Scientist: The target is a putative orfan from Tupanvirus, with the sequence: MSNEACEMTEYYLRKIPSEKNKCSDIKKALELCNSNGLSHCELIKKDFDFCTANVKRMEEVLTESKIKCNLYNRLSR

The starting antibody Fv, numbered sequentially along each chain, is: VH: QVQLVQSGAEVKKPGSSVKVSCKASGYTFTRSPMNWVRQAPGQGLEWMGEIFPRFGDIYYNEKFKAKATITADKSTSTAYMELSSLRSEDTAVYYCARLRLSPGSYLDYWGQGTTVTVSS VL: DIQMTQSPSSLSASVGDRVTITCRASQDITNKLNWYQQKPGKAPKLLIYYANKLQSGVPSRFSGSGSGTDFTFTISSLQPEDIATYFCQQSYEAALTFGGGTKVEIK

Predicted structure:
Amino acid sequence: MSNEACEMTEYYLRKIPSEKNKCSDIKKALELCNSNGLSHCELIKKDFDFCTANVKRMEEVLTESKIKCNLYNRLSR
Amino acid sequence: QVQLVQSGAEVKKPGSSVKVSCKASGYTFTRSPMNWVRQAPGQGLEWMGEIFPRFGDIYYNEKFKAKATITADKSTSTAYMELSSLRSEDTAVYYCARLRLSPGSYLDYWGQGTTVTVSS
Amino acid sequence: DIQMTQSPSSLSASVGDRVTITCRASQDITNKLNWYQQKPGKAPKLLIYYANKLQSGVPSRFSGSGSGTDFTFTISSLQPEDIATYFCQQSYEAALTFGGGTKVEIK
């Protein structure tokens, strides 16, 4: 029986904070663009929306893998 | 048993490039991220980046993003790191290290290190 | 990136002494803090993972404690073979960072 779900749980636990930091940086760039009245801020907005959607999907995968990891741990005891 | 065997020491001139290899054995290469860590003479450890061979995902330390190119070859279970436009401050020992993901995440096996010396 | 501030940078102690090294993270990293030993000319070796869990084969004189931002590594009774540099390292996020290291010497 493989503990692959537990490995993926750890992988996404580590990855999500890094991705959130990336999104925070893009948000800061968007805020600066808007405050300076620049005309191309829509591209930065699109990147930000993509980034936050990616975090949400990673969180969904993490939730699923946690459930499988907990089951693996109970069955291998 | 897990082993990480790195390529041999390199002496390079400024402006050239070097590609360090890390051959893994004793585990399923695609199940664990491989990391690169450097140590300049008399200095501490700096994480450079990781590759997860299962997904091909690569994540760099921003400091080294323009300097290093990390790749892996699943068919030979070998990770690579290429350093470009070498300067004297790139002189260091470069380690590969496997990231274990269970029961926690830590660098459990390290290569022997590859010394890269950049001098005119 | 999460900064790891390790202290002291070096220390000298006698065989049998209790040695304590501290590590502070720039943000809450839960218990995801590891400790490594590096002897001269060698690659680092994992001693403790997730703040307080002893890696297999590591002598019980090594221990760790802490959570959140403040972590402590202890050698209960220093032995001659413990001469090394010790590093903390966070694995809370994928961008791993190390403390600056603590060089431990025998008086």
């Amino acid at each position: 029986m493989s503990n692959e779900a537990c490995e993926m749980t750890e992988y996404y636990l580590r990855k999500i904070p890094s991705e959130k930091n990336k999104c925070s940086d893009i948000k800061k760039a968007l805020e600066l663009c808007n405050s300076n009245g620049l005309s191309h801020c829509e591209l930065i907005k699109k990147d930000f929306d993509f980034c936050t959607a990616n975090v949400k999907r990673m969180e969904e995968v993490l939730t699923e893998s946690k459930i499988k990891c907990n089951l693996y741990n109970r069955l291998s005891r | 048993q897990v082993q990480l065997v790195q390529s041999g020491a390199e002496v390079k001139k400024p402006g050239s490039s070097v590609k360090v290899s890390c051959k893994a054995s004793g585990y399923t290469f695609t199940r664990s991220p491989m990391n690169w860590v450097r140590q300049a003479p008399g200095q501490g450890l700096e994480w450079m980046g990781e590759i997860f061979p299962r997904f091909g995902d690569i994540y760099y330390n921003e400091k080294f993003k323009a300097k290093a190119t990390i790749t892996a070859d699943k068919s030979t279970s070998t990770a690579y790191m290429e350093l470009s436009s070498l300067r004297s401050e790139d002189t260091a020992v470069y380690y590969c290290a496997r990231l274990r993901l269970s029961p926690g995440s830590y660098l459990d096996y390290w290569g022997q290190g590859t010394t890269v010396t950049v001098s005119s | 990136d999460i900064q790891m501030t390790q202290s002291p940078s070096s220390l000298s102690a006698s065989v049998g002494d209790r040695v304590t090294i501290t590590c502070r993270a720039s943000q809450d990293i839960t218990n995801k803090l590891n400790w490594y030993q590096q002897k001269p000319g060698k690659a680092p070796k994992l001693l403790i993972y997730y703040a307080n869990k002893l890696q297999s084969g590591v002598p019980s004189r090594f221990s760790g404690s802490g959570s959140g931002t403040d972590f402590t590594f202890t050698i209960s009774s220093l032995q001659p073979e413990d001469i090394a540099t010790y590093f903390c390292q966070q694995s809370y996020e994928a961008a791993l960072t190390f403390g600056g290291g603590t060089k431990v010497e025998i008086k």

Colleague: Every structure and binding effect we discuss is computed, not measured.

Scientist: The first mutant is heavy E50→D, in CDR-H2, where the glutamate forms a salt bridge with target R14. Does it compromise recognition of the target?

Colleague: Yes, predicted recognition is compromised, so the starting design stays the parent. No reliable bound arrangement emerges. Aspartate keeps the charge but is one carbon shorter, so it may fall short of a bridge that this parent relies on.

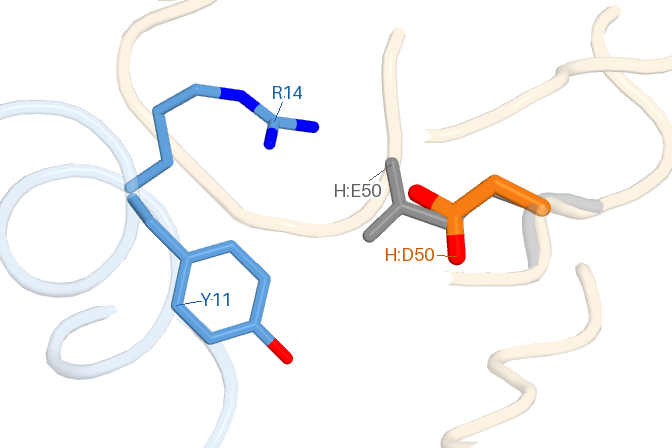
Heavy E50→D is overlaid on the parent's pose near target Y11 and R14, with the old side chain gray, the new one orange and target residues blue. In every panel, a dashed line is a polar contact in that particular model; a bond that most other predictions lack is treated as absent in the text.

Scientist: Heavy D57, also in CDR-H2, hydrogen-bonds to target Y11. Can you tell me whether D57→W damages the interface?

Colleague: No, it is predicted to benefit binding, and this mutant becomes the parent. Tryptophan lies against target M8, Y11 and Y12, while light A94 gains contact with target K15. A broad ring probably suits that largely nonpolar patch of helix better than a small acid does.

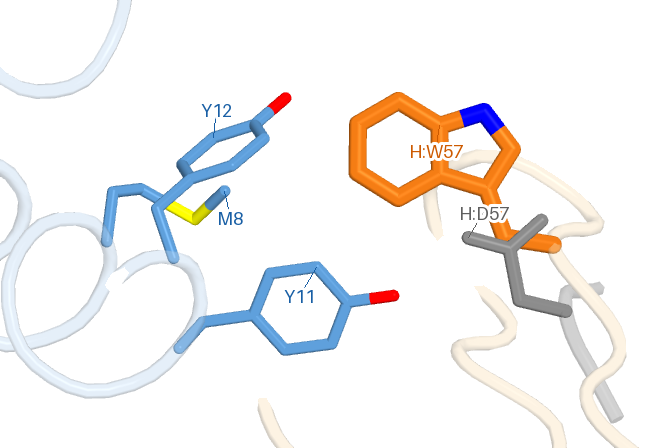
Heavy D57→W is shown with target M8, Y11 and Y12.

Scientist: In CDR-L3, light E93 rests on target P17 and hydrogen-bonds to N21. Light A94 touches target R14 and K15, with backbone hydrogen bonds to R14 and S18. Tell me plainly whether light E93→L with A94→Q helps or harms binding.

Colleague: It helps, by prediction, and both replacements carry forward. Leucine keeps target P17 but gives up N21. Glutamine retains the backbone bonds and adds a hydrogen bond to target Y11. Elsewhere, heavy S102 meets target E7, while heavy Y59 leaves target S18. Either nonpolar packing on proline or the added bond could be responsible.

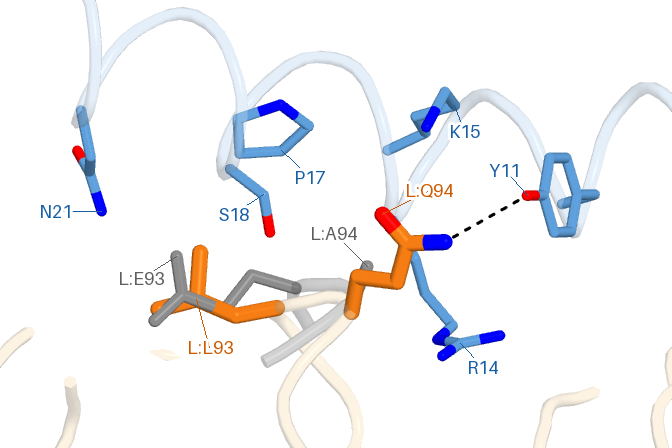
Light E93→L and A94→Q are shown with target Y11, R14, K15, P17, S18 and N21.

Scientist: Heavy P33, in CDR-H1, only grazes target Y11. Is the P33→S mutant a weaker or stronger partner?

Colleague: Weaker, the prediction suggests, so proline stays. Serine makes no lasting target contact. Heavy R54 switches its salt bridge from target E4 to E7, heavy F52 loses target M8, and heavy L101 loses target Y11. Proline's rigidity may help position the surrounding loops.

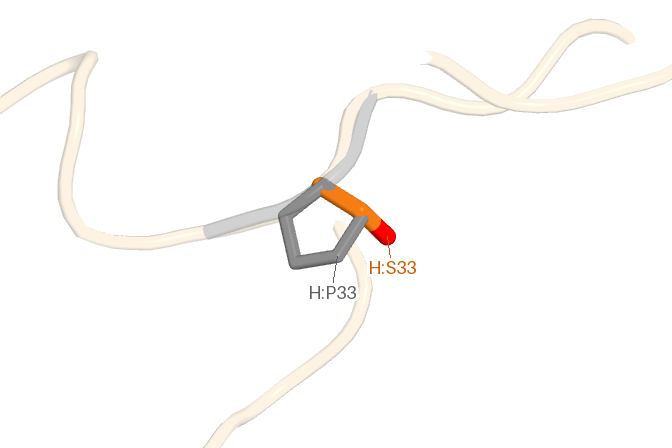
Heavy P33→S is shown with the parent overlaid on the mutant's pose and no target residue close enough to draw.

Scientist: Take heavy E50→L with heavy L101→I. E50 bridges to target R14, and L101, in CDR-H3, lies across target E7, E10 and Y11. Is that an upgrade?

Colleague: No, it is a large predicted downgrade, and the parent stands. The mutant cannot be placed on the target with confidence. Losing the charge pair could hurt, as could branching closer to the backbone at heavy 101, but their effects cannot be separated.

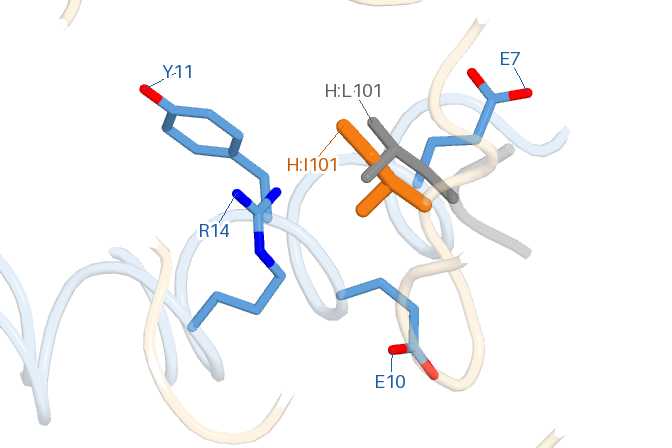
Heavy L101→I is overlaid on the parent's pose beside target E7, E10, Y11 and R14.

Scientist: Heavy R31, in CDR-H1, forms a salt bridge with target E7 and a hydrogen bond to N3. Light L93 sits on target P17. Is heavy R31→D with light L93→I an upgrade or a downgrade?

Colleague: A steep downgrade in computed binding, so neither is kept. There is no trustworthy complex to inspect. I suspect repulsion between the new aspartate and target E4 and E7, though the isoleucine may contribute.

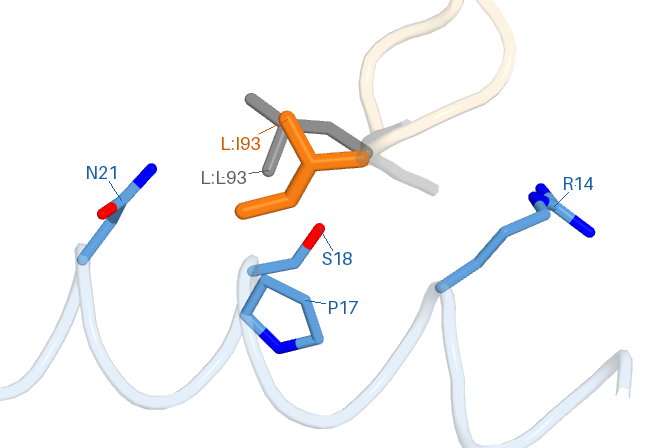
Light L93→I is overlaid on the parent's pose near target R14, P17, S18 and N21.

Scientist: In CDR-H3, heavy L99 brushes target R14, and heavy S102 rests against target E7. Does L99→E with S102→N compromise recognition?

Colleague: Yes, predicted recognition is severely compromised, and both are dropped. No convincing binding mode appears. Although an acid near arginine sounds attractive, burying a charge without good pairing geometry is costly. That might happen here, or the larger asparagine might crowd the helix.

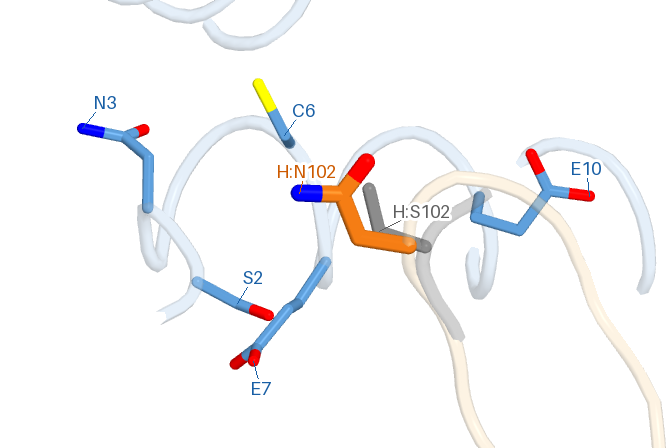
Heavy S102→N is shown with target S2, N3, C6, E7 and E10.

Scientist: Heavy F52 contacts target M8 and Y11, while light Q94 hydrogen-bonds to target Y11, R14 and S18. Can you tell me whether heavy F52→I with light Q94→E damages the interface?

Colleague: Yes, binding is expected to suffer greatly, so the parent remains. The new contacts are too uncertain to describe. Isoleucine removes a flat packing surface, and glutamate replaces a side-chain hydrogen-bond donor with a charge. Either could upset the fit around target Y11.

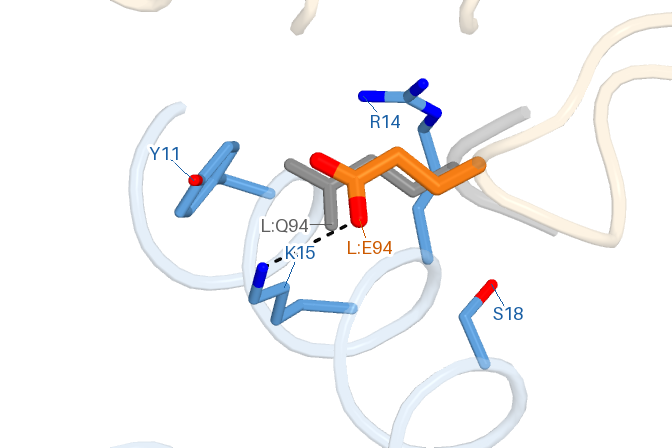
Light Q94→E is shown with target Y11, R14, K15 and S18.

Scientist: Heavy F55, in CDR-H2, leans on target M8, and heavy S102 on target E7. Plainly, does F55→R with S102→A help or harm?

Colleague: Neither, really, in the prediction, and the parent is unchanged. Arginine only skims target M8, and alanine just reaches target E7 and E10. Light Q94 also loses its backbone-to-backbone bond with target R14. Neither original side chain seems essential, unless the replacements offset each other.

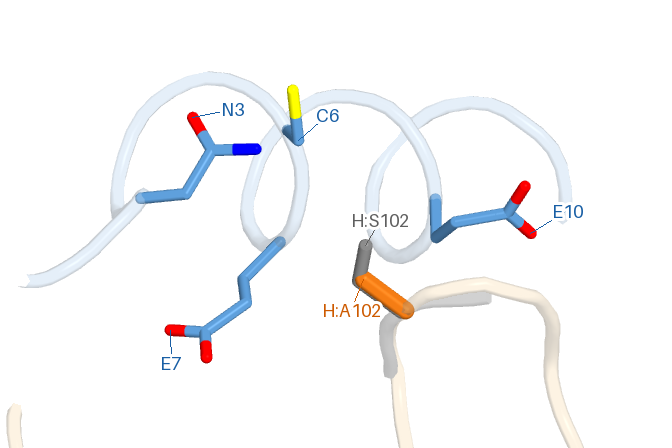
Heavy S102→A is shown with target N3, C6, E7 and E10.

Scientist: Light S91 and L96, both in CDR-L3, make only marginal contact with target R14. Is S91→L with L96→F an upgrade?

Colleague: No, more of a predicted sidegrade, and it is not adopted. Both larger side chains press against target R14. However, heavy W57 loses target M8, heavy L101 loses target E10, and light Q94 loses its backbone-to-backbone bond with R14. The gains and losses may simply cancel.

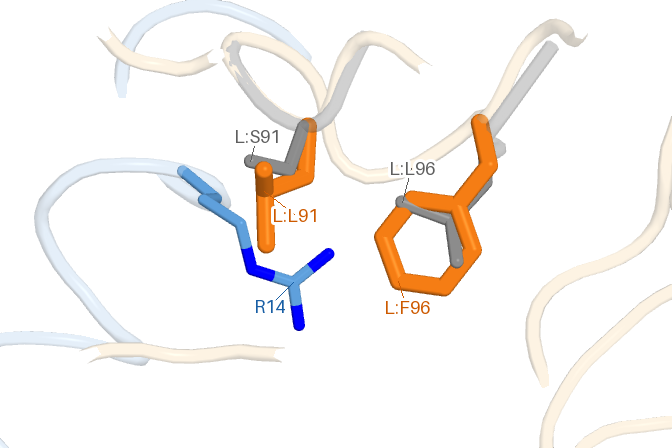
Light S91→L and L96→F are shown with target R14.

Scientist: Now take heavy F52→M alone, replacing the ring that contacts target M8 and Y11. Is this mutant a weaker or stronger partner?

Colleague: Apparently neither, as modelled, so phenylalanine stays. Methionine holds target Y11 but not M8, while heavy P33 closes on target Y11 and heavy L99 on target R14. A flexible nonpolar side chain seems able to stand in for the ring.

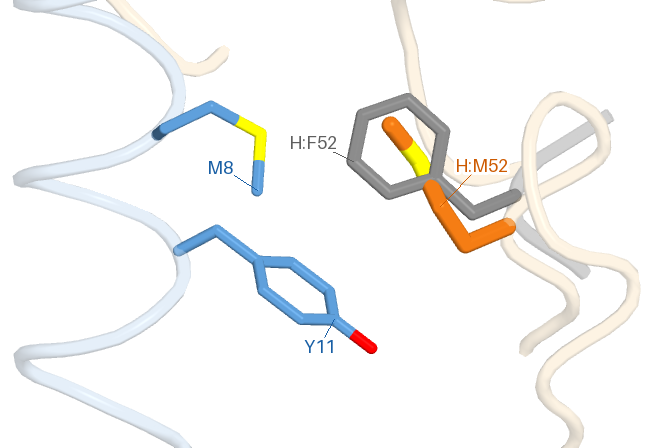
Heavy F52→M is shown with target M8 and Y11.

Scientist: Heavy L101 spans target E7, E10 and Y11. Is L101→F an upgrade or a downgrade for binding?

Colleague: A predicted downgrade, so leucine stays. Phenylalanine touches target C6, E7 and E10 but loses Y11, and heavy F52 and W57 both lose target M8. The ring is probably too bulky for leucine's place and shifts the neighboring packing.

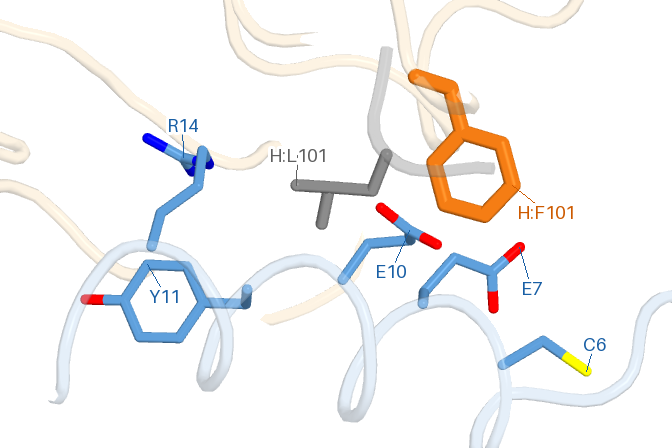
Heavy L101→F is shown with target C6, E7, E10, Y11 and R14.

Scientist: Heavy R31 engages target N3 and E7, whereas heavy L99 scarcely reaches target R14. Does R31→S with L99→N compromise recognition?

Colleague: Yes, badly, according to the prediction, and neither carries forward. No dependable complex forms. Serine cannot supply the salt bridge, and asparagine makes a nonpolar site polar. Both positions also figure in earlier large losses, but always with another replacement, so their individual importance remains an inference.

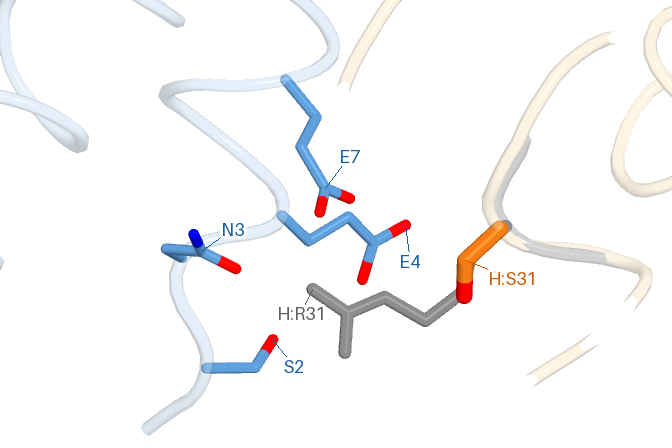
Heavy R31→S is overlaid on the parent's pose near target S2, N3, E4 and E7.

Scientist: In this parent, heavy W57 covers target M8 and Y11, and heavy L101 contacts target E7, E10 and Y11. Can you say whether W57→E with L101→T damages the interface?

Colleague: Yes, modelled binding suffers, and the parent stands. Glutamate hydrogen-bonds to target Y11 and forms a salt bridge with K15, while threonine keeps only target E10. The new polar contacts apparently do not repay the lost nonpolar packing.

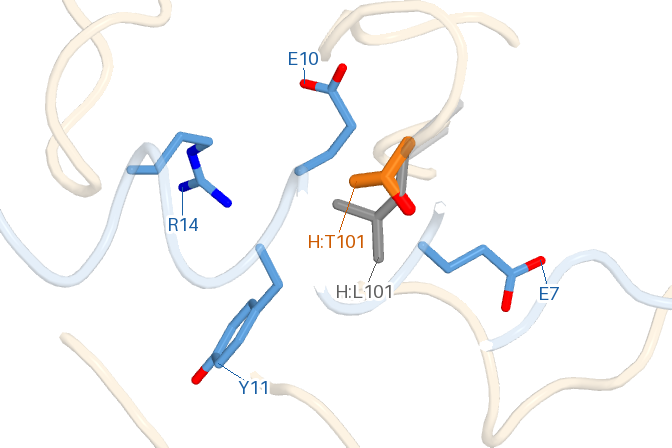
Heavy L101→T is shown with target E7, E10, Y11 and R14.

Scientist: Heavy F55 sits against target M8, and light S91 grazes target R14. Tell me plainly whether heavy F55→Y with light S91→Q helps or harms.

Colleague: It harms predicted binding, so both are dropped. Tyrosine keeps target M8, and glutamine settles against target R14. Light K32 gains a salt bridge with target E10 as heavy L101 loses contact with that residue. These contacts do not readily explain the decline.

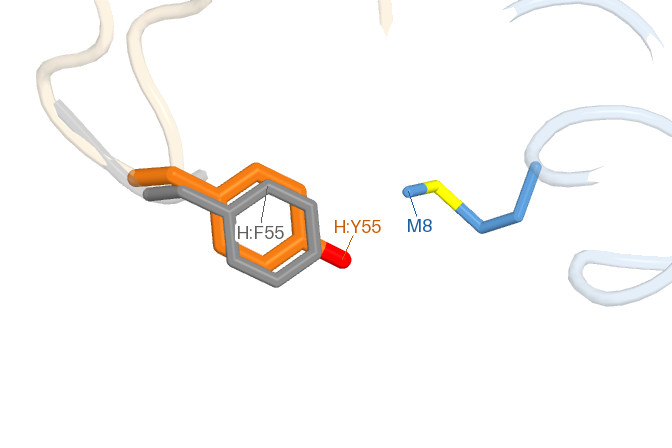
Heavy F55→Y is shown with target M8.

Scientist: Heavy E50 bridges to target R14. Light Q94 hydrogen-bonds to target Y11, rests on R14, and has backbone bonds to R14 and S18. Is heavy E50→D with light Q94→V a weaker or stronger partner?

Colleague: Stronger, it appears from the prediction, and it becomes the parent. Aspartate has no stable target contact. Valine loses the bond to target Y11 but nestles against R14, K15 and S18, keeping backbone bonds to R14 and S18. Heavy W57 and Y59 now reach target K15, and heavy P33 meets target Y11.

Since heavy E50→D alone is unfavorable in the starting design, valine's fit may be what makes the salt bridge dispensable. But the parents differ, and valine is never tried alone.

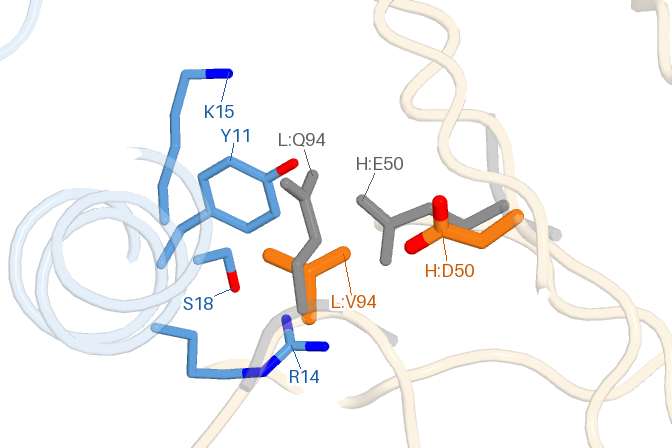
Heavy E50→D and light Q94→V are shown with target Y11, R14, K15 and S18.

Scientist: Heavy F52 now rests against target Y11. Is F52→Y an upgrade?

Colleague: No, a sidegrade in computed binding, so the parent stays. Tyrosine makes the same contact, and its hydroxyl seems to add nothing useful.

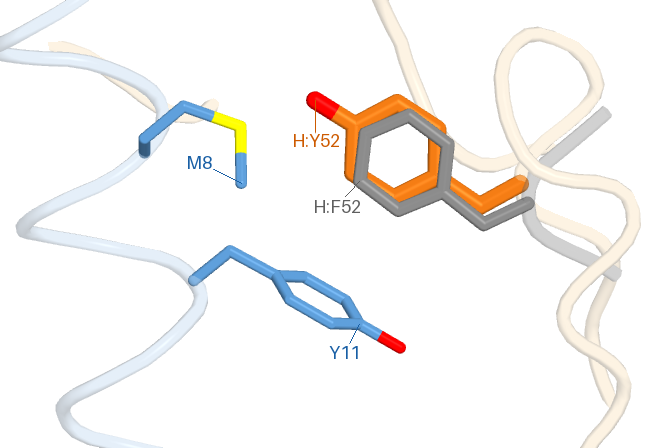
Heavy F52→Y is shown with target M8 and Y11.

Scientist: Which design is best overall?

Colleague: The one carrying heavy E50→D and D57→W with light E93→L and A94→V. Its predicted binding is far better than the starting design's, and its interface is modelled with confidence. Its sequence is: VH: QVQLVQSGAEVKKPGSSVKVSCKASGYTFTRSPMNWVRQAPGQGLEWMGDIFPRFGWIYYNEKFKAKATITADKSTSTAYMELSSLRSEDTAVYYCARLRLSPGSYLDYWGQGTTVTVSS VL: DIQMTQSPSSLSASVGDRVTITCRASQDITNKLNWYQQKPGKAPKLLIYYANKLQSGVPSRFSGSGSGTDFTFTISSLQPEDIATYFCQQSYLVALTFGGGTKVEIK

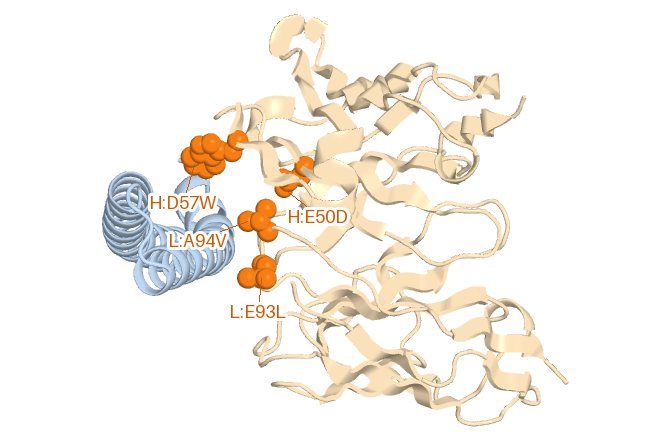
The final complex shows the target in pale blue, the binder in pale orange and side chains that differ from the start as orange spheres.

Scientist: What does this target want from a binder?

Colleague: The predictions favor nonpolar packing around target Y11, supplied by heavy P33, F52, W57 and L101. Tryptophan at heavy 57 is the clearest individual gain. Heavy 52 accepts phenylalanine, tyrosine or methionine, while heavy 101 does best with leucine among the residues tried.

Further along the target, they favor light L93 on target P17 and a compact nonpolar light V94 against target R14, K15 and S18, supported by backbone hydrogen bonds. Polar partners surround this core: heavy R31 and R54 pair with target E7 and E4, heavy S105 and light Y50 bond to target E10, and heavy Y59 bonds to target K15 and E19.

They disfavor serine at heavy 33 and a bulky ring at heavy 101. Paired replacements also caution against removing the positive charge at heavy 31 or making heavy 99 polar. The salt bridge from heavy 50 to target R14 looks worth keeping unless nearby packing makes up for it, and extra bulk against R14 from light 91 and 96 brings no predicted gain.